User: How does this starting nanobody sit on its target, a sugar transferase from Actinomycetes?

Target: MRAPATRVAVVTVVRGRTDHLARQRRVLAAGPPVGHVVVGMGEDPVTDGEGPPTRVLTVPAPGPLPLAAARNAGAVAALADGATLLVFLDVDCLPGDDLVDGYRHAAARRPDALLCGPVTYLPAGVLPEQDLHRHTDPHPARPAPADGTLVAEPRRELFWSLSFAVTADAWRTGGGFCEDYAGYGGEDTDFALSCGLDLVWVGGAHAYHQHHPPARTDPARIAEIVGNARLFHTRWGWWPMAGWLRELHAAGAVEFDPRRDVLRVG

Starting design: QVQLVESGGGLVQAGGSLRLSCAASGSIFNYKIVGWYRQAPGKQRELVAAITRSGIAIYADSVKGRFTLSRDNAKNTVYLQMNSLKPEDTAVYYCNVQNGREYWGQGTQVTVSS

Here is the predicted structure of the unmutated complex.
């Protein structure tokens, strides 16, 4: 019996960020063959120009960005295209030369795992499309094992959705992201806890995060953070994003006291 | 335990129609992804159509425009309306629901004769 070929689909969700997406797509087109599923949130994504074979979706976004819903829709579309390995890559992330093959190799060894490669944050003005490895400076908050190694991570809350891979079978077992999250924060930690998959760090599957200005923390963004933290707390019994919530408390933007189980705006 | 019951399969001539139903024993359509897969003899199981919790319906290219997926949350039932059937649509069709674990029905046979 002949083993089926691994078919890789990269899933990217996006609102705006036209230059980031265009650069990501050019880098993907220069690498190993992949399909690309691009999910626009509340607007059609711009995918003209150079890129891999691409399927485009648009999901409604009448309020806060529906990141969880968009990722789920992208995953289902990739499965409908026959993908056997899903690679989620945020729109501001460029795949290193070995990212796709690194995830493919890791998936062959750990087909039942949530696979996460290391990430480098690029400085402002650094816009590489080739030889990305020359910029490698792994983010200190994420393990970067030696190339070709897999390291199990028991602390699932360390999962970040910037760059990760999961087989089609593992994705179905994991059940996808919780779509009740709206806006940024909490949805990826919830996914890591709820999916039932072991978290594994994949040395060599490096992503390079393109610079963008820091997001402004305005009242709408604070309300999203608080709402998602409350949803997470309801589901898991503890407060996510505690460092961020403490900073907001110190700044007077929220009242956060985990000892008294208190979180509110203001 | 969640139980999924498929119905509506059968033998039909090319160009005909069938409507598959998948009924669930609980309110599982609040689950994240609900859909239909199929498996022809000697082939791998493939996604036919699925709908996300937010209501985004996604179809395989081979069935787009011919098949329509719909959901009746009050009856905990998902439907697959299959029009303009072709012999290559012949397969066992499986209902699938996902939420932290994967649930499958036992399958219903669809046979399309020329």
């Amino acid at each position: 019996m002949r083993a089926p070929a691994t078919r890789v689909a990269v899933v990217t969700v996006v609102r705006g960020r036209t230059d980031h997406l265009a650069r990501q797509r050019r880098v993907l087109a220069a690498g190993p063959p992949v399909g690309h599923v691009v999910v626009g949130m509340g607007e059609d994504p711009v995918t003209d120009g150079e890129g891999p074979p691409t399927r485009v979706l648009t999901v409604p976004a009448p309020g806060p960005l529906p990141l969880a819903a968009a990722r789920n829709a992208g995953a289902v579309a990739a499965l409908a295209d026959g993908a056997t390995l899903l690679v989620f890559l945020d729109v501001d992330c460029l795949p290193g030369d070995d990212l796709v093959d690194g995830y493919r190799h890791a998936a062959a060894r750990r087909p039942d795992a949530l696979l996460c490669g290391p990430v480098t944050y690029l400085p402002a003005g650094v816009l590489p499309e080739q030889d990305l490895h020359r910029h490698t400076d792994p983010h200190p908050a994420r393990p970067a094992p030696a190339d070709g190694t897999l390291v199990a991570e028991p602390r699932r809350e360390l999962f970040w959705s910037l760059s990760f891979a999961v087989t089609a079978d593992a994705w179905r077992t994991g059940g996808g992201f919780c779509e009740d999250y709206a806006g940024y924060g909490g949805e990826d930690t919830d996914f890591a806890l709820s999916c039932g998959l072991d978290l594994v760090w994949v040395g060599g599957a490096h992503a390079y995060h393109q610079h963008h200005p820091p997001a402004r923390t305005d009242p709408a963004r604070i309300a999203e953070i608080v709402g998602n933290a409350r949803l997470f707390h309801t589901r898991w019994g503890w407060w996510p994003m505690a460092g961020w919530l403490r900073e907001l408390h110190a700044a007077g933007a929220v009242e956060f006291d985990p000892r008294r189980d208190v979180l509110r705006v203001g | 335990q969640v139980q999924l019951v498929e119905s509506g399969g059968g033998l039909v001539q090319a160009g005909g129609s069938l409507r598959l139903s998948c009924a669930a024993s609980g309110s599982i359509f609040n689950y994240k992804i609900v859909g239909w897969y199929r498996q022809a003899p000697g082939k791998q199981r493939e996604l036919v159509a699925a709908i996300t919790r937010s209501g985004i319906a996604i179809y395989a290219d081979s069935v787009k425009g011919r098949f329509t997926l719909s959901r009746d949350n009050a009856k905990n039932t998902v439907y697959l309306q299959m029009n303009s059937l072709k012999p290559e649509d012949t397969a066992v069709y499986y209902c699938n629901v996902q939420n932290g674990r994967e649930y499958w029905g036992q399958g219903t046979q669809v046979t399309v004769s020329s």

Expert: Every structure here, and every gain, loss or tie, is a computational estimate rather than a measurement. Numbering is sequential along each chain, not an antibody scheme.

The binder's Ile33, Leu47, Thr52 and Ile58 cover a hydrophobic helical patch around target Ala73 and Val76. Its Tyr37 and CDR3 meet target Arg172, while CDR1 and CDR2 reach the target loop from Gly175 to Asp180. This design is our parent sequence until a trial beats it.

User: What do the binder mutations p.Ile33Ala, p.Gln98Arg and p.Glu102Ser do?

Expert: Ile33 rests on target Val76 and Trp171. Gln98 and Glu102 touch target Arg172, the glutamate through a salt bridge. This trial is far inferior by the score. The binder shifts, Ala33 leaves the patch, Arg98 meets target Gly175, and Ser102 bonds only to Arg172's backbone. Losing both packing and charge pairing probably hurts.

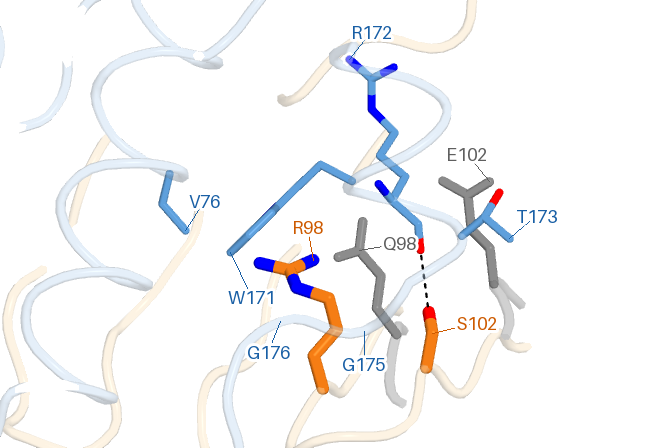
Mutations p.Gln98Arg and p.Glu102Ser near target Arg172 and Gly175, with old side chains gray, new ones orange and target residues blue. Each close-up shows one of several predicted models, with close polar atoms joined by dashes; the text follows the consensus of the predictions, so the two can differ.

User: And p.Arg53Lys, p.Ile58Leu and p.Tyr59Leu, in CDR2?

Expert: Arg53 grazes target Glu179 and Asp180, Ile58 covers target Ala73, Val76 and Ala77, and Tyr59's backbone bonds to target Arg55. By the score, the variant is far inferior. No reliable binding arrangement emerges, so contacts cannot explain why.

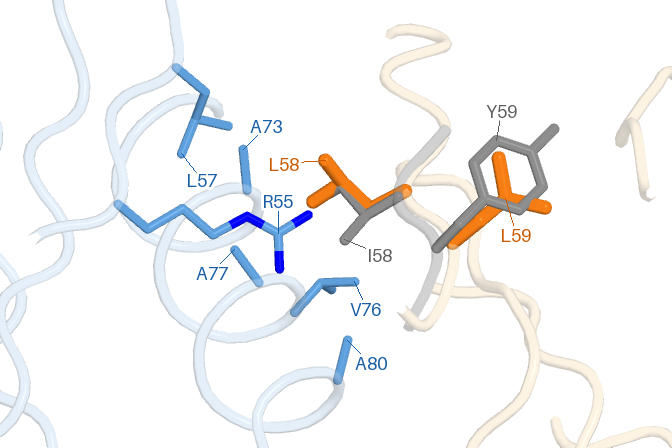
Mutations p.Ile58Leu and p.Tyr59Leu near target Arg55 and Val76.

User: What about p.Arg53Leu, p.Ser54Tyr and p.Tyr59Glu?

Expert: Between Arg53 and Tyr59, Ser54 hydrogen-bonds to target Glu179 through both side chain and backbone. The result is far inferior by the score, and its placement is uncertain. Tyrosine may be too bulky for serine's spot.

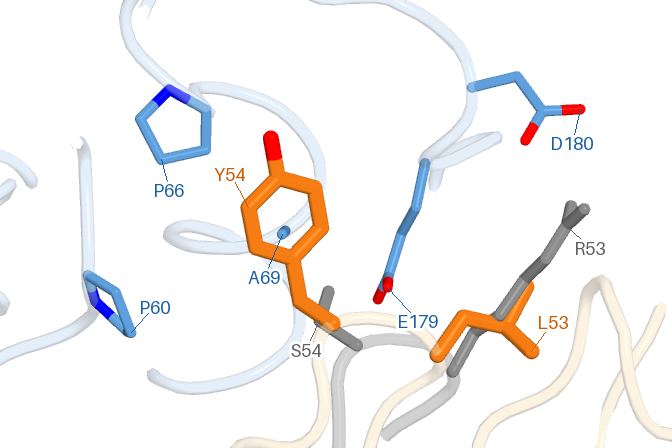
Mutations p.Ser54Tyr and p.Arg53Leu near target Glu179 and Asp180.

User: How do p.Thr52Ala, p.Ile58Asp and p.Gly100Asp fare?

Expert: Thr52 and Ile58 share target Ala73, while Gly100 skims target Thr173 through Gly175. This combination is far inferior by the score and has no dependable pose. Burying aspartate against a hydrophobic helix would plausibly be costly.

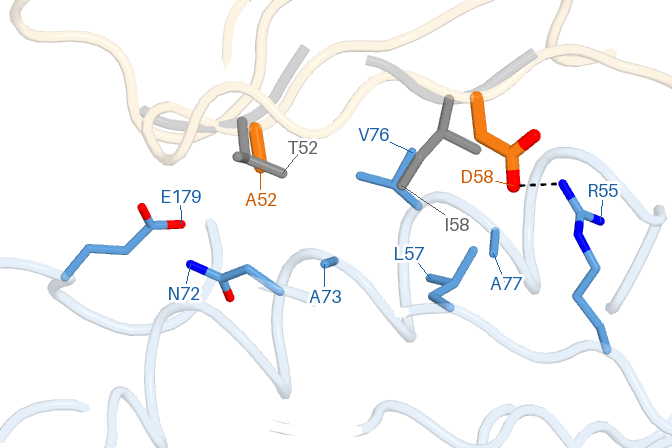
Mutations p.Ile58Asp and p.Thr52Ala near target Ala73 and Val76.

User: Take p.Ser54Thr, p.Ile58Leu and p.Tyr59Asp.

Expert: These residues hold target Glu179, the Val76 patch and Arg55, respectively. The score rates the trial far inferior, with the docking unresolved. Both Leu58 variants fare badly, so side-chain shape may matter there, though neither isolates it.

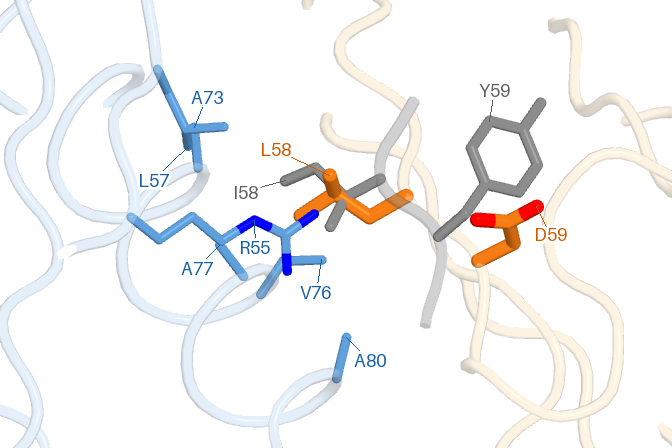
Mutations p.Ile58Leu and p.Tyr59Asp near target Arg55 and Ala77.

User: In CDR3, what of p.Gln98Val, p.Asn99Ile and p.Arg101Tyr?

Expert: Gln98 leans on target Arg172, Asn99 brushes target Gly175, and Arg101 pairs backbones with target Thr173. The variant is far inferior by the score. Without a credible complex, the cause stays open.

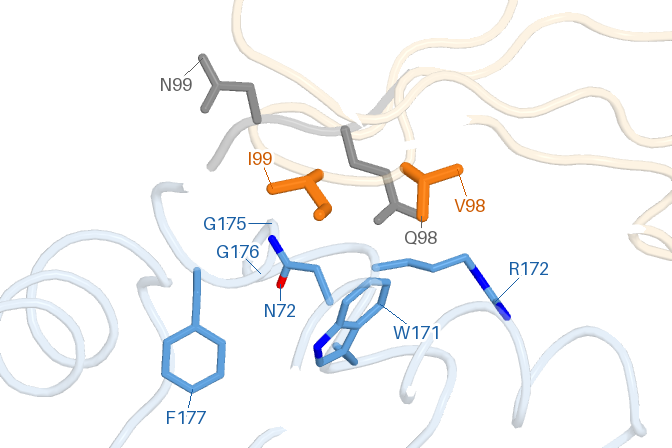
Mutations p.Gln98Val and p.Asn99Ile near target Arg172 and Gly175.

User: What happens with p.Lys32Tyr and p.Asn99Val?

Expert: Lys32, in CDR1, lies along target Gly175 and Gly176, bonding to the latter's backbone. Asn99 contributes little contact. The trial is about level by the score, so the parent sequence stays. Tyr32 covers target Phe177 through Glu179, but the binder's Ser54 and Tyr59 lose their hydrogen bonds. Gains and losses may cancel.

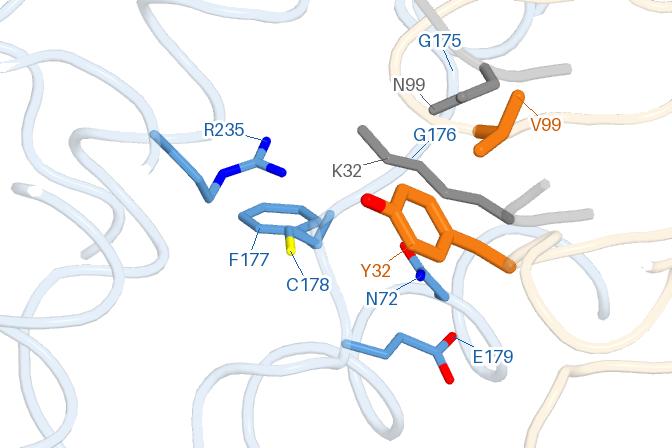
Mutations p.Lys32Tyr and p.Asn99Val near target Gly175, Phe177 and Cys178.

User: And p.Asn30Ser, p.Thr52Asp and p.Ile58Phe?

Expert: Asn30 has no lasting contact, while Thr52 and Ile58 sit on the target's Ala73 helix. By the score this is far inferior, with no trustworthy pose. A charge or a large ring may fit that surface poorly.

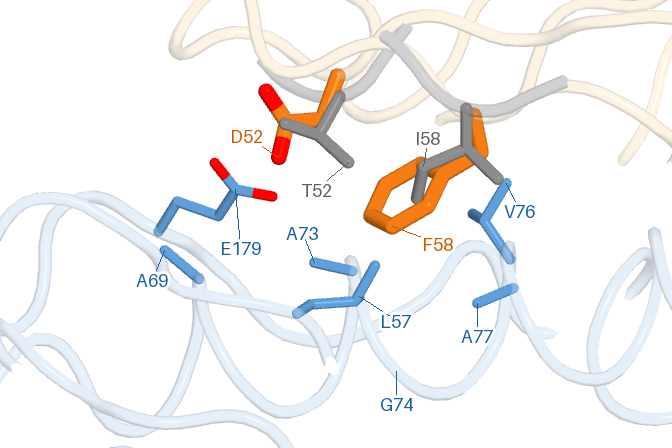
Mutations p.Ile58Phe and p.Thr52Asp, laid onto the parent sequence's pose, near target Ala73 and Val76.

User: What follows from p.Arg53Lys, p.Gly100Arg and p.Glu102Leu?

Expert: Arg53 and Gly100 make only glancing contacts, whereas Glu102 pairs with target Arg172. The outcome is far inferior by the score. Lys53 gains a salt bridge to target Asp180, Arg100 adds little, and Leu102 touches Arg172 without balancing its charge, a likely cost.

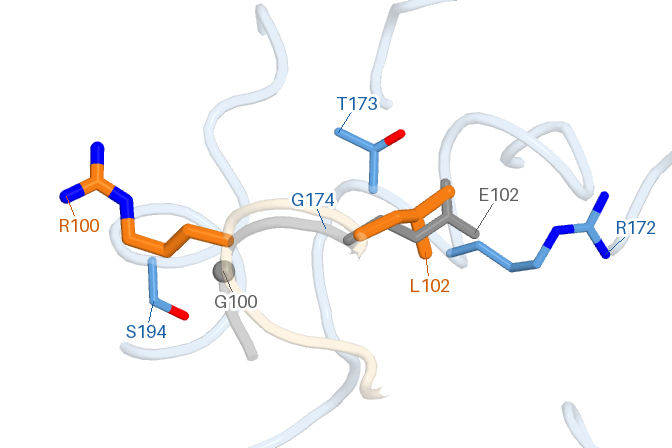
Mutations p.Glu102Leu and p.Gly100Arg near target Arg172 and Thr173.

User: How about p.Lys32Arg and p.Arg53Ser?

Expert: Lys32 follows the target's Gly175 and Gly176, and Arg53 skirts its Glu179 and Asp180. This pair is plainly superior by the score and enters the parent sequence. Arg32 keeps the Gly176 bond, lies against target Phe177 and Cys178, and bonds to target Ser194, despite nearing the positive target Arg235. Ser53 bonds to Glu179. Either mutation could help by gripping this loop more fully.

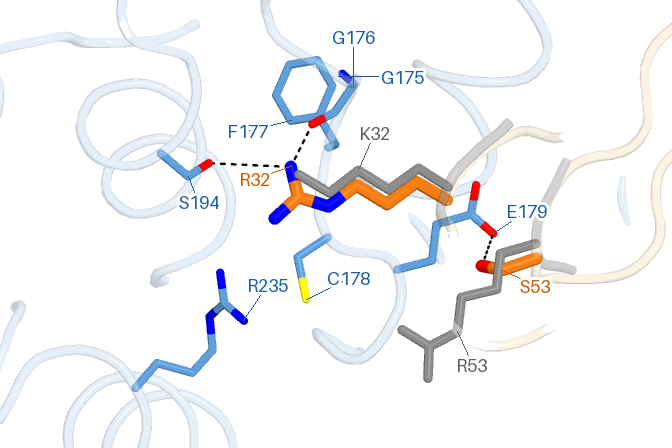
Mutations p.Lys32Arg and p.Arg53Ser near target Phe177, Glu179 and Ser194.

User: From there, p.Ser53Arg and p.Gln98Leu?

Expert: Ser53 holds target Glu179. Gln98 now touches target Trp171, Arg172 and Gly175, bonding to Arg172's backbone. The trial is far inferior by the score. Arg53 pairs with target Asp180, but Leu98 makes only faint contact, and the binder's Arg32 loses its grip on the loop, which may explain the drop.

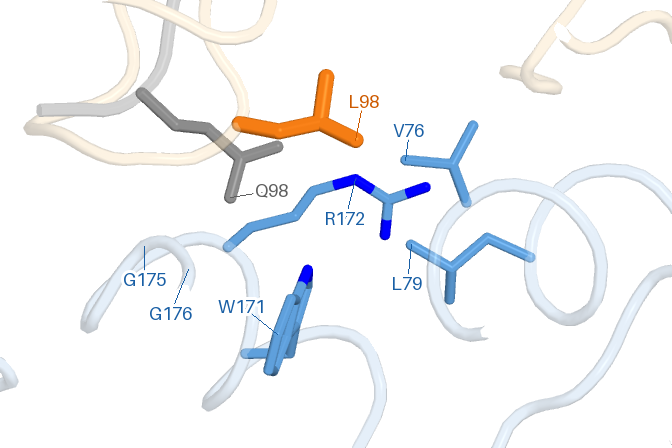
Mutation p.Gln98Leu near target Trp171, Arg172 and Gly175.

User: What about p.Arg32Lys, p.Ser53Arg and p.Glu102Asp?

Expert: Arg32 and Ser53 hold the target loop, and Glu102 bridges to target Arg172. The score marks this as plainly inferior. Arg53 reaches target Asp180, but Lys32 misses target Cys178 and Ser194. Asp102 loses the salt bridge, perhaps because it is too short.

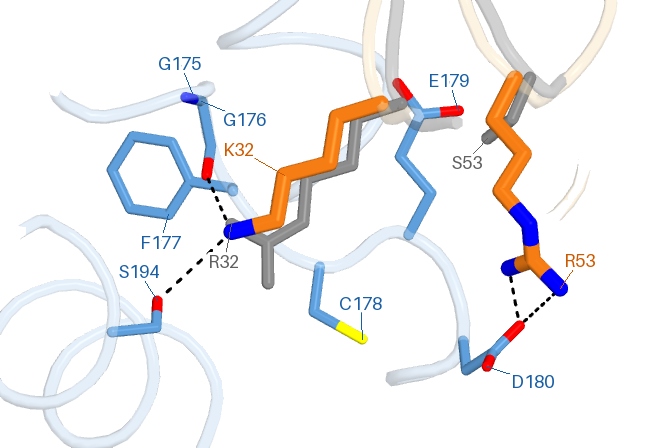
Mutations p.Arg32Lys and p.Ser53Arg near target Gly176, Ser194 and Asp180.

User: And p.Ile28Ser, p.Arg32Lys and p.Gln98Leu?

Expert: Ile28 has no stable partner, Arg32 spans target Gly176 through Cys178, and Gln98 bonds to target Arg172. These mutations are plainly inferior by the score. Ser28 stays free and Leu98 retains the packing without the bond. Lys32 lets go of the target, a plausible cause.

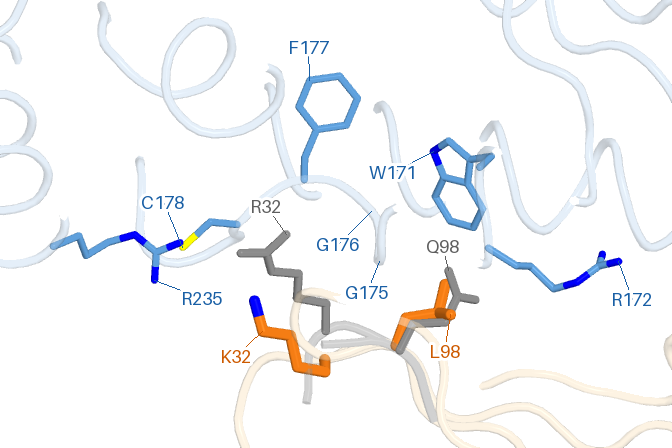
Mutations p.Arg32Lys and p.Gln98Leu near target Arg172 and Phe177.

User: What do p.Arg32Lys, p.Ser53Arg and p.Gly100Ile give?

Expert: Arg32 and Ser53 hold the target loop, while Gly100 passes lightly over target Thr173 through Gly175. By the score, the variant is far inferior. Lys32 and Arg53 behave as in the Asp102 variant. Ile100 gains no firm contact, and the binder's Gln98 and Glu102 lose some packing, suggesting that bulk disturbs CDR3.

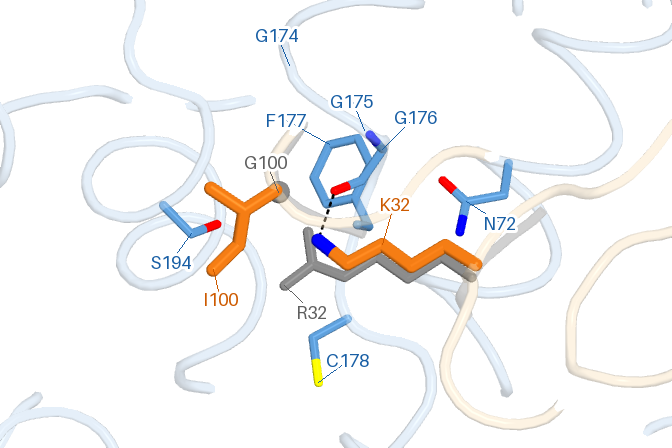
Mutations p.Arg32Lys and p.Gly100Ile near target Gly174, Gly175 and Ser194.

User: Consider p.Ile33Phe and p.Gly100Leu.

Expert: Ile33 nestles against target Asn72, Val76 and Trp171, and Gly100 lies near target Gly175. The trial is far inferior by the score. The binder moves, Phe33 trades Trp171 for target Gly175 and Gly176, and Leu100 hardly engages. Either larger side chain might force the shift.

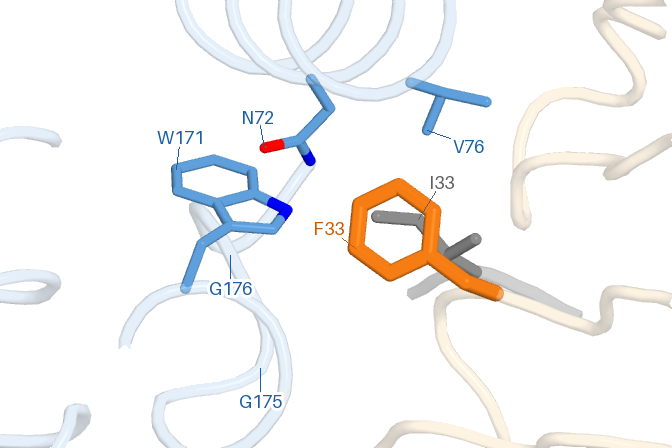
Mutation p.Ile33Phe near target Asn72, Val76 and Trp171.

User: How do p.Thr52Ile, p.Gln98Leu and p.Arg101Gly compare?

Expert: Thr52 now touches target Asn72, Gln98 bonds to target Arg172, and Arg101 only brushes that area. This variant is plainly superior by the score and becomes the parent sequence. Ile52 spreads across target Ala69, Asn72, Ala73 and Glu179. Leu98 rests on Arg172 and target Gly175, while Gly101 stays peripheral. Fuller helix coverage is a plausible reason, since Leu98 also appears in inferior variants, but no mutation is isolated.

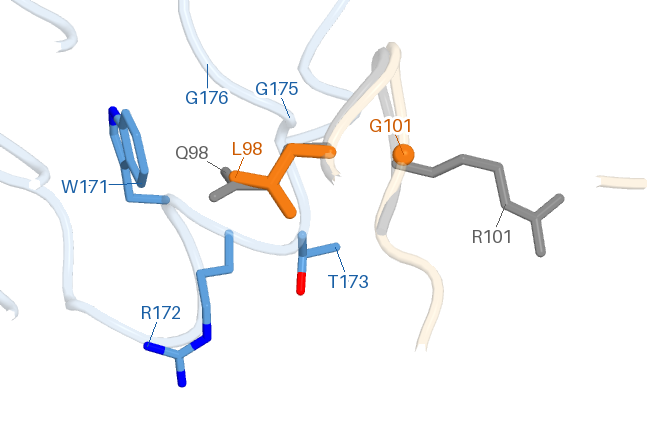
Mutations p.Gln98Leu and p.Arg101Gly near target Arg172, Thr173 and Gly175.

User: And p.Ser53Arg, p.Ala57Ile and p.Ile58Val?

Expert: Ser53 bonds to target Glu179, Ala57 has no regular partner, and Ile58 covers target Ala73, Val76 and Ala77. The score finds this plainly superior, and all three mutations carry forward. Arg53 bonds to Glu179 through its backbone and pairs with target Asp180. Ile57 stays free, and Val58 keeps Val76 and Ala77. Elsewhere, the binder's Gly100 pairs backbones with target Gly175 and its Trp104 meets target Arg172. The Asp180 bridge also occurs in inferior variants, so the benefit probably depends on the whole combination.

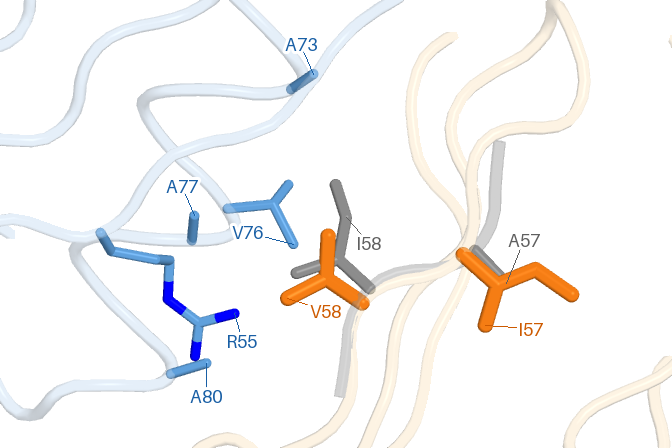
Mutations p.Ile58Val and p.Ala57Ile near target Val76 and Ala77.

User: Which design is best overall?

Expert: That last one, which is far superior to the start by the score and has a confidently predicted interface. It carries p.Lys32Arg, p.Thr52Ile, p.Ala57Ile, p.Ile58Val, p.Gln98Leu and p.Arg101Gly, with Arg53 restored.

Final design: QVQLVESGGGLVQAGGSLRLSCAASGSIFNYRIVGWYRQAPGKQRELVAAIIRSGIIVYADSVKGRFTLSRDNAKNTVYLQMNSLKPEDTAVYYCNVLNGGEYWGQGTQVTVSS

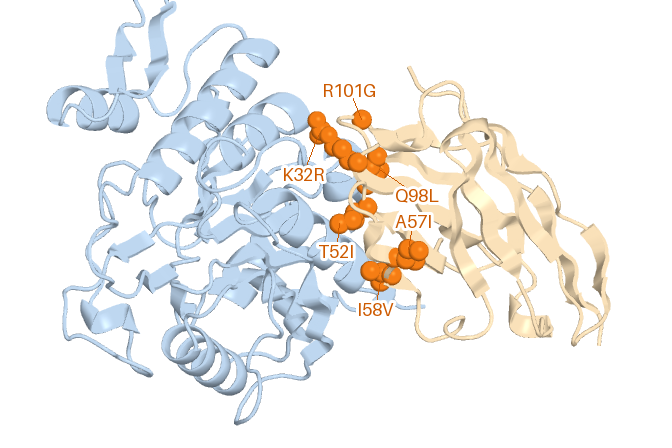
The final complex, target pale blue and binder pale orange, with side chains that differ from the start as orange spheres.

User: So what does this target want from a binder?

Expert: The predictions favor aliphatic side chains over the target helix around Ala73 and Val76: the binder's Ile33, Leu47, Ile52 and valine or isoleucine at 58. Along the target loop, they favor binder Arg32 against Gly176 through Cys178, Ser54 bonding to Glu179 and, in the right setting, Arg53 paired with Asp180. Target Arg172 suits binder Glu102, flanked by Tyr37, Trp104 and glutamine or leucine at 98.

They disfavor replacing the binder's Gly100 or Glu102, resizing Ile33, placing aspartate at 52 or 58, and using leucine or phenylalanine at 58. Every trial combines mutations, so these preferences remain inferences.